Changing a minibinder against a Devosia DUF86 protein

The target is a DUF86 domain-containing protein from Devosia, possibly just one domain of it.

Target sequence: MSDERIASHLDAIYDAASGAPEIIEHLSKAEFLTNRTAKLAAVMTLVIIGEAAARILQQHPEYAASHPEIPWPNIRSMRNRGAHGYDDLNFETVWDTVTNDLPVLAAQTKLLLGEFGGPLPPQIGS

Starting binder: SMSLFEEVLKLIKNATDDPVIQELARRLLEMIEDNDDDDDDDSPQIIKAARILLRYLARRARDDRDDDDDD

This is the structural model for those sequences.
């Protein structure tokens, strides 16, 4: 069903964006740039968010159009944030995106998920 | 046929000694490559696998931090 697929993509965005503070909340930018595990987690966060937004735009364009307050193309671009070629990742840009954009995105996607009966909390065995 | 997924996964494999993270990244690379062979559509499986890898990475980052930080 379209609603289930849309909610699934929104859940992926919300889960990744709301989890980002766990990765970086106690780090300065300088500490982040030298923390291998945190850098990799931050990039994967942005890739998941961008891919899920790309799916919404590709498969559910009417839904995206009905929510113009959400910058869907900018969110989709997160799957490429910091990449400017085949051999280059800019972790400073990744840091800026995670710290500046994801808190707002988490709040926005939480509200959108409310239209489907609330955020889908992960019921995780671990 | 390069995407940020593939670039990031190769970076993960080269940047960490954790064999679980390396295996998850290797498997995800294989899933991405196989997806191109078909009309569809390992895309839901690929996003699900990426979320699992993210949880391992985030937990690892927190655990390293918490060993020194608490009390």

All structures and effects on binding here are computational predictions, not measurements.

Problem 1. The template, meaning the best design so far, is initially the starting binder. Its L57 rests on target A41, and its R59 grazes target S126. Would L57A with R59E be expected to raise or lower binding?

Solution. Lower it sharply, most likely. No reliable binding pose emerges. Alanine may leave a gap over A41, but the charge reversal could also matter.

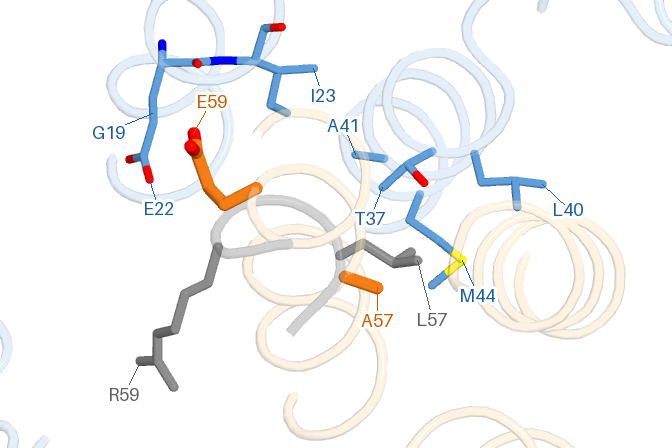
L57A and R59E on the template's pose near target I23, T37 and A41, with old side chains gray, new ones orange and target residues blue. The close-ups each come from a single predicted structure, whose polar contacts are dashed; only those that persist from model to model count as bonds in the text.

Problem 2. Binder L11 lies against target L40, and L57 against A41. True or false: L11Y with L57Y would boost predicted affinity.

Solution. False; predicted affinity falls steeply, and the binder's placement becomes uncertain. Either aromatic ring may be too bulky for a leucine's space.

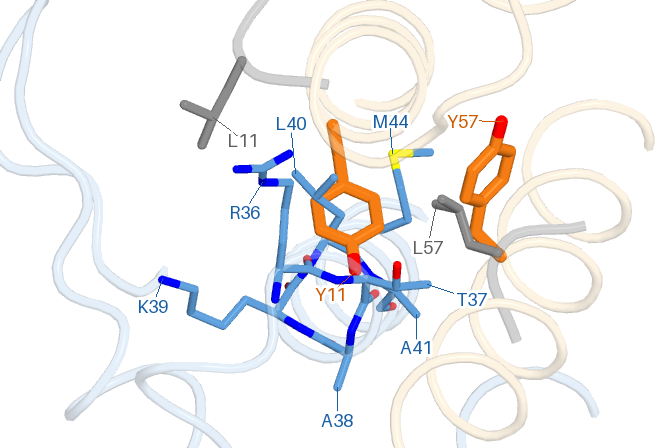
L11Y and L57Y on the template's pose near target L40 and A41.

Problem 3. Binder A50 touches target I48 and R60 touches T37, while R55 and R59 skim I124 and S126. Is the A50Y, R55K, R59S, R60N variant predicted to bind more strongly?

Solution. No, it is modelled as far weaker, with no dependable pose. Tyrosine may crowd I48, though this trial cannot separate the changes.

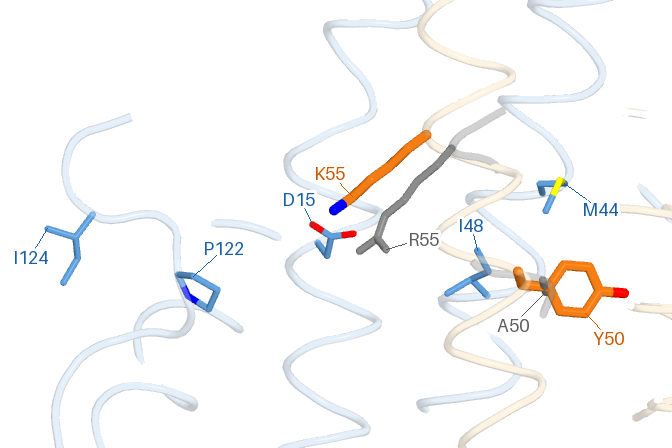
A50Y and R55K near target D15, I48 and I124.

Problem 4. Binder R51 forms salt bridges with target D11 and D15 and touches A12 and I48. Binder L54 nestles among target A41, M44, T45 and I48, while R59 and D64 brush S126 and T37. Should R51Y, L54K, R59A and D64E together raise or lower binding?

Solution. Lower it greatly, by prediction. No convincing complex forms. Removing salt bridges and pushing a charge into a largely nonpolar patch are both plausible costs.

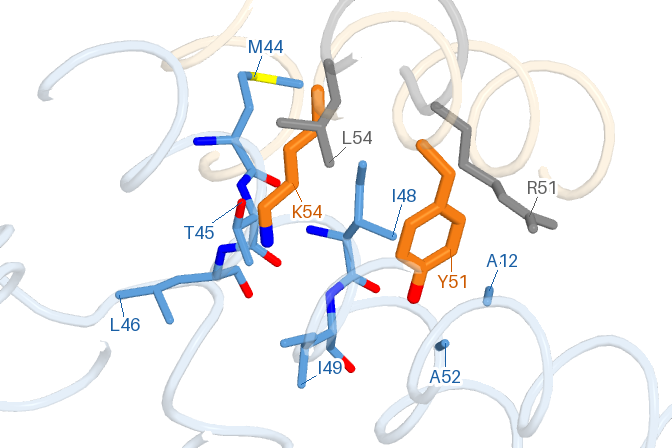
R51Y and L54K on the template's pose near target A12, M44 and I48.

Problem 5. Binder E7 grazes target D87 and L89, I12 covers L40 and M44, and L57 meets A41. Binder R65 touches target H26 and hydrogen-bonds to the E22 backbone. True or false: E7R, I12M, L57K and R65A would boost predicted affinity.

Solution. False; computed affinity goes down. The binder docks differently, with M12 on target V47 and no lasting contacts from the other new residues. Losing nonpolar anchors may dislodge it.

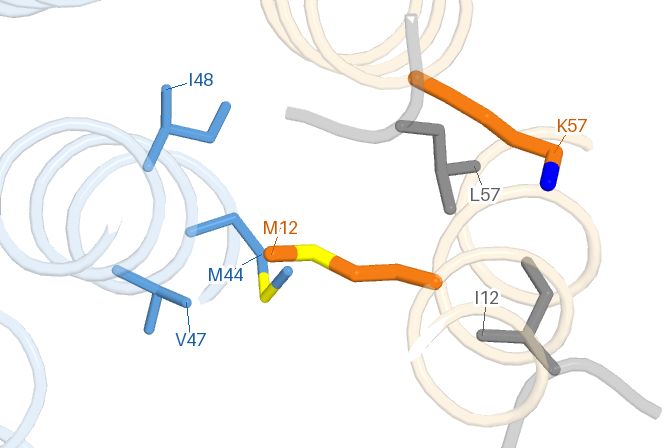
I12M and L57K near target M44, V47 and I48, with the old binder laid onto the new pose.

Problem 6. Binder L57 and A58 sit against target A41 and I23, respectively. Is the L57I, A58Q variant expected to be stronger?

Solution. No, it is predicted to be much weaker and has no well-defined pose. Glutamine may not fit against I23, or isoleucine's branching may suit position 57 poorly.

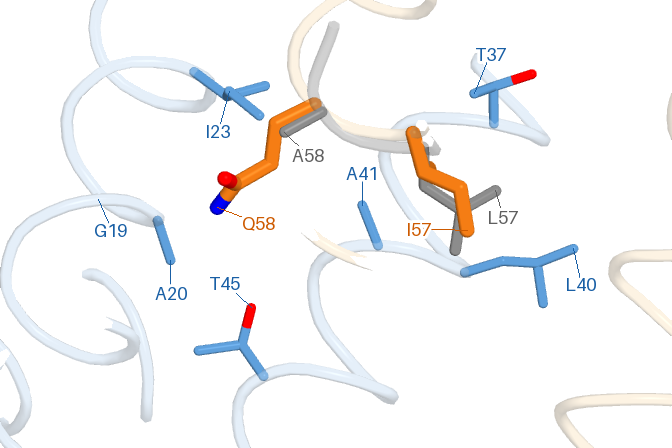
L57I and A58Q near target I23, T37 and A41.

Problem 7. Binder L54 contacts target A41, M44, T45 and I48, and R65 contacts E22 and H26. Would L54M with R65Q be expected to raise or lower binding?

Solution. Lower it, most likely. M54 trades target A41 for A16, and Q65 moves to L27, giving up the hydrogen bond. Flexible methionine may seat the helix less well, but neither change is tested alone here.

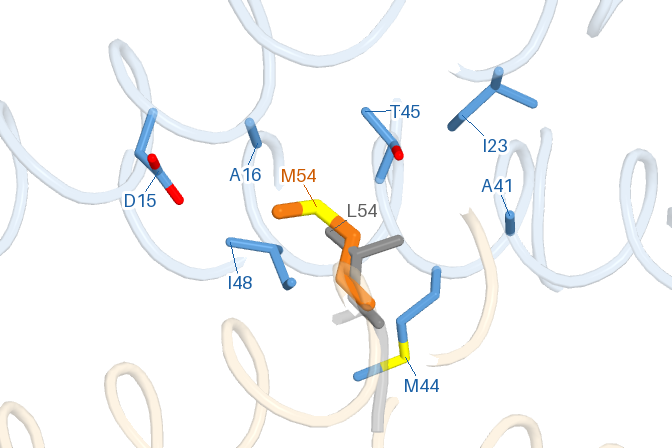
L54M near target A16, M44, T45 and I48.

Problem 8. Binder L54 occupies the patch around target M44 and I48. True or false: L54S alone would boost predicted affinity.

Solution. False; modelled affinity drops. S54 keeps target M44 and hydrogen-bonds to T45, but loses A41 and I48. The new bond apparently cannot repay the lost nonpolar packing.

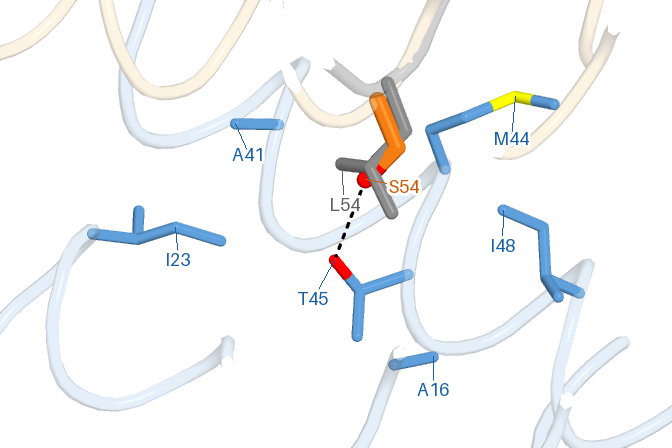
L54S near target M44, T45 and I48.

Problem 9. Binder A15 rests on target R36, and R55 just reaches I124. Is the A15P, R55L variant a stronger binder in the model?

Solution. No, it is predicted to be far weaker, without a trustworthy pose. Proline may distort the first helix, though losing the arginine could contribute.

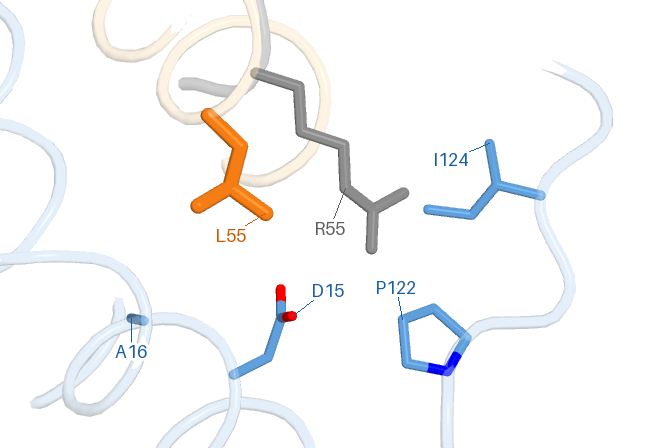
R55L on the template's pose near target D15 and I124.

Problem 10. Binder A15 touches target R36, L57 touches A41, and R65 reaches E22 and H26. Binder P44 has no regular partner. Should A15D, P44Y, L57K and R65F raise or lower binding?

Solution. Lower it severely, most likely. The binder finds no clear placement. Lysine may suit the nonpolar A41 site poorly, but the cause is unresolved.

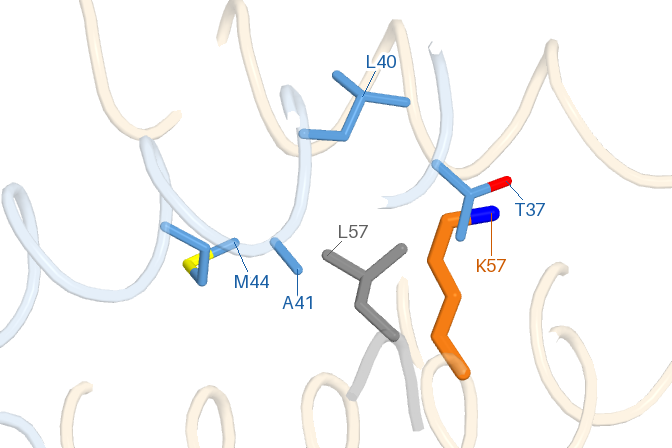
L57K near target T37, L40 and A41.

Problem 11. Binder E7 lightly brushes target D87 and L89. True or false: E7N would boost predicted affinity.

Solution. False; computed affinity stays about level, so the change is not kept. N7 still grazes D87, and binder S43 loses its hydrogen bond to target R55. Position 7 seems too peripheral to matter much.

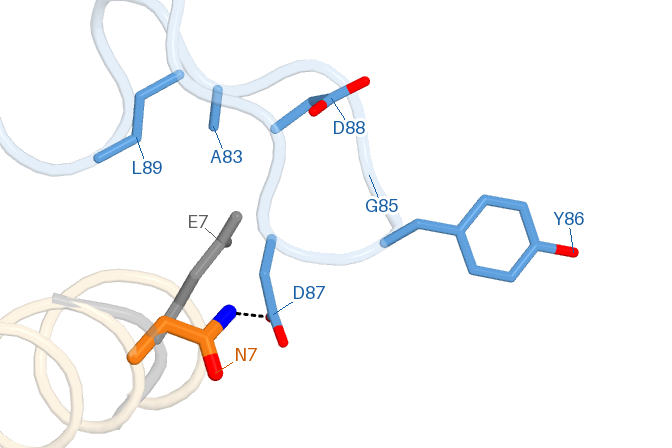
E7N near target D87 and L89.

Problem 12. Binder L54 sits by target M44 and I48, while R55, R59 and R62 skim I124, S126 and E22. Is the L54M, R55Q, R59Y, R62E variant expected to be stronger?

Solution. No, it is modelled as much weaker, with no credible pose. L54M retained a pose in trial 7, so stripping positive charge from this already acidic binder may add to the harm.

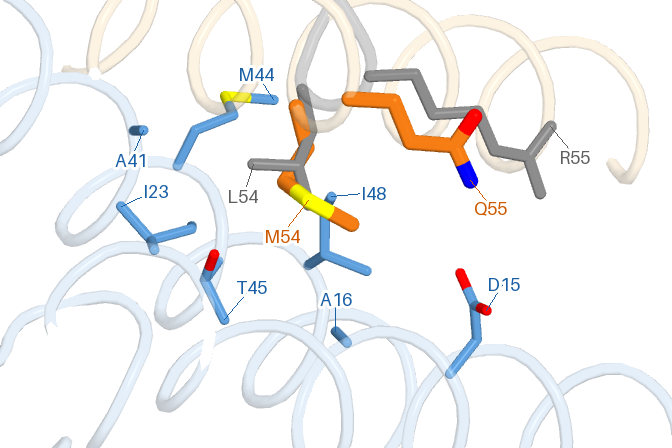
L54M and R55Q near target D15, M44 and I48.

Problem 13. Binder L54 spans target A41, M44, T45 and I48. Would L54V be expected to raise or lower binding?

Solution. Raise it, most likely, and this variant becomes the template. V54 holds only M44, but the pose shifts: binder F5 reaches target I48, L57 reaches T37, and the S1 backbone hydrogen-bonds to E51. Some packing by binder L4 and L11 is lost. Valine, smaller than leucine or methionine yet nonpolar unlike serine or lysine, may let the helices settle better.

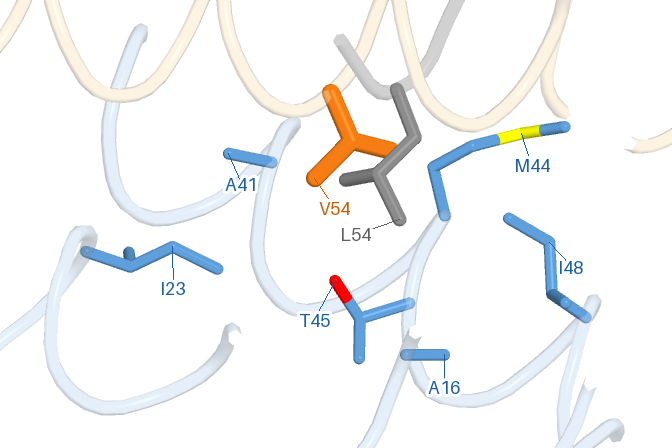
L54V near target M44, T45 and I48.

Problem 14. Binder L4 now rests on target R79, D39 grazes R55, and I47 grazes A12. Binder D68 has no steady partner. True or false: L4A, D39S, I47L and D68K would boost predicted affinity.

Solution. True, predicted affinity goes up, and all these changes enter the template. L47 fits among target A12, I48, E51 and A52, A4 keeps R79, and S39 and K68 make no lasting contact. Binder M2, S43 and P44 gain packing on target E51, R55 and S8. Leucine's fit is an attractive explanation, but it is not isolated.

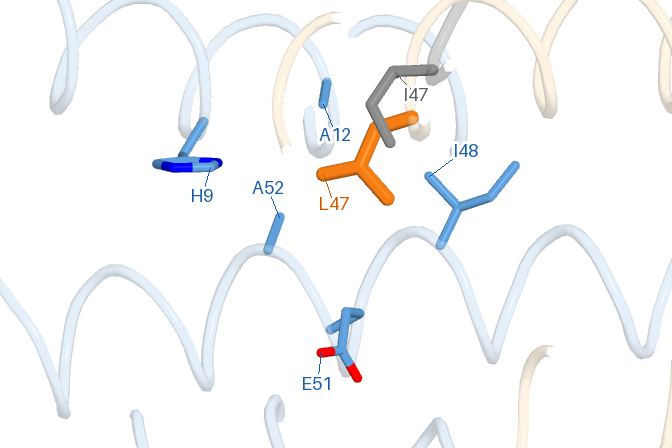
I47L near target A12, I48, E51 and A52.

Problem 15. Binder R65 now touches target L27 and forms a salt bridge with E31. Is the R65Q variant predicted to be stronger?

Solution. No, it is expected to bind about as well, and the template stays. Q65 lies against L27 and E31 and hydrogen-bonds to target N35, perhaps offsetting the lost salt bridge.

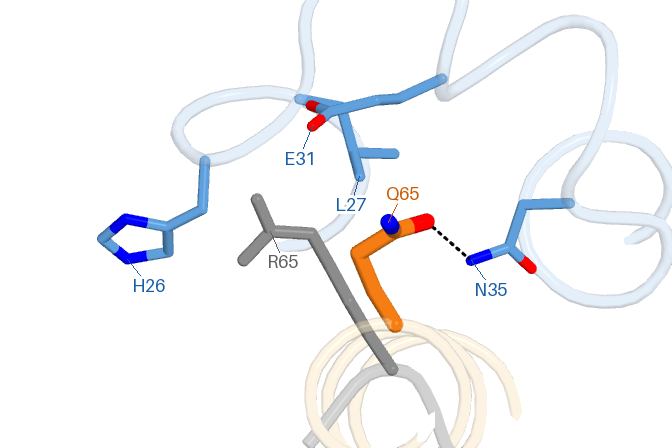
R65Q near target L27, E31 and N35.

Problem 16. Binder I12 covers target L40 and M44. Should I12Q raise or lower binding?

Solution. Lower it sharply, by prediction. The binder adopts another pose, in which Q12 has no stable contact. A polar amide probably cannot replace isoleucine on this hydrophobic surface.

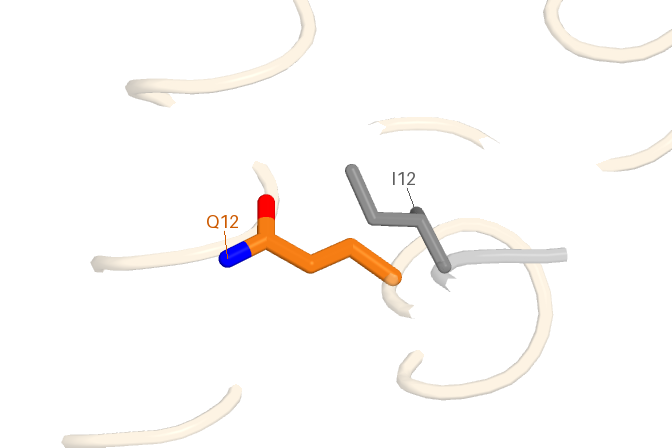
I12Q, with the old binder laid onto the new pose and no target residue close enough to draw.

Problem 17. Binder loop residue D40 forms a salt bridge with target R55 and a hydrogen bond with Q59. True or false: D40E would boost predicted affinity.

Solution. False; modelled affinity is essentially unchanged, and the template stays. E40 lets go, but binder D41 takes over both bonds, suggesting that neighbouring acids can substitute for each other.

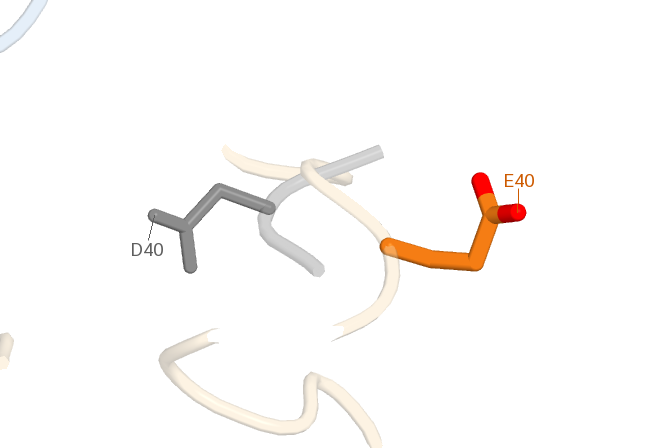
D40E, with the old binder laid onto the new pose and no target residue close enough to draw.

Problem 18. Binder F5 lies across target M44, V47, I48 and E51, and R65 meets L27 and E31. Is the F5M, R65Q variant expected to be stronger?

Solution. Yes, it is predicted to be stronger and becomes the template. M5 keeps M44 and V47, Q65 again bonds to target N35, and binder R51 gains a salt bridge with target E22. Since R65Q alone was neutral, F5M probably supplies the gain, perhaps because a flexible chain fits better than a rigid ring.

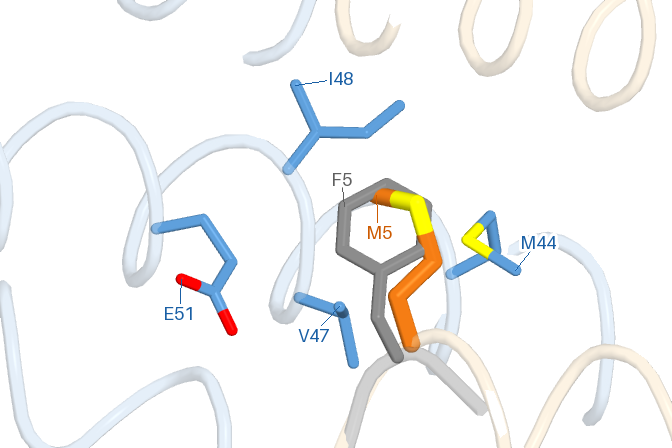
F5M near target M44, V47, I48 and E51.

Problem 19. Binder I12 touches target L40, A15 touches R36, A61 touches T37 and A38, and Q65 touches L27 and E31. The A61 backbone and Q65 both hydrogen-bond to target N35. Would I12L, A15V, A61R and Q65N be expected to raise or lower binding?

Solution. Lower it greatly, most likely. The pose changes, and none of the new residues keeps a steady contact. Arginine may overfill alanine's space, though any of these changes could contribute.

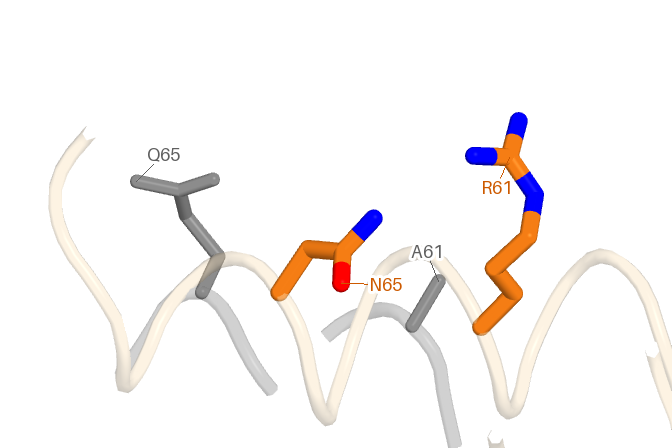
A61R and Q65N, with the old binder laid onto the new pose and no target residue close enough to draw.

The best design comes from trial 18, carries L4A, F5M, D39S, I47L, L54V, R65Q and D68K, and is predicted to bind far better than the start.

Final binder: SMSAMEEVLKLIKNATDDPVIQELARRLLEMIEDNDDDSDDDSPQILKAARILVRYLARRARDDQDDKDDD

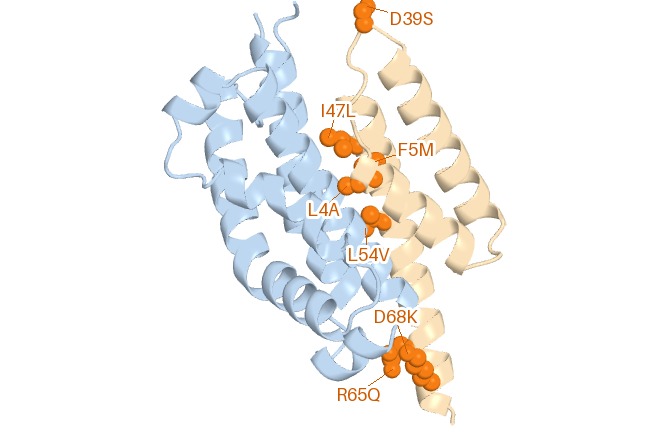
The final complex, with the target pale blue, the binder pale orange and changed side chains as orange spheres.

The predictions favor nonpolar side chains of modest size along the target helix bearing L40, A41, M44, V47 and I48. The binder's first helix supplies M5, V8 and I12, and its third supplies L47, V54 and L57. Fit seems to matter more than bulk, and the small alanines at binder positions 15, 50, 58 and 61 appear worth keeping, although each was changed only alongside others.

Around this core, the favored design pairs binder R51 and R55 with the target's acidic D15 and E22 region, and binder Q65 with target N35. Binder positions 7, 40 and 65 tolerate the polar swaps tried singly. The predictions argue against polar residues at 12 and 54 and, less certainly, against replacing L57, enlarging those alanines or removing several third-helix arginines together.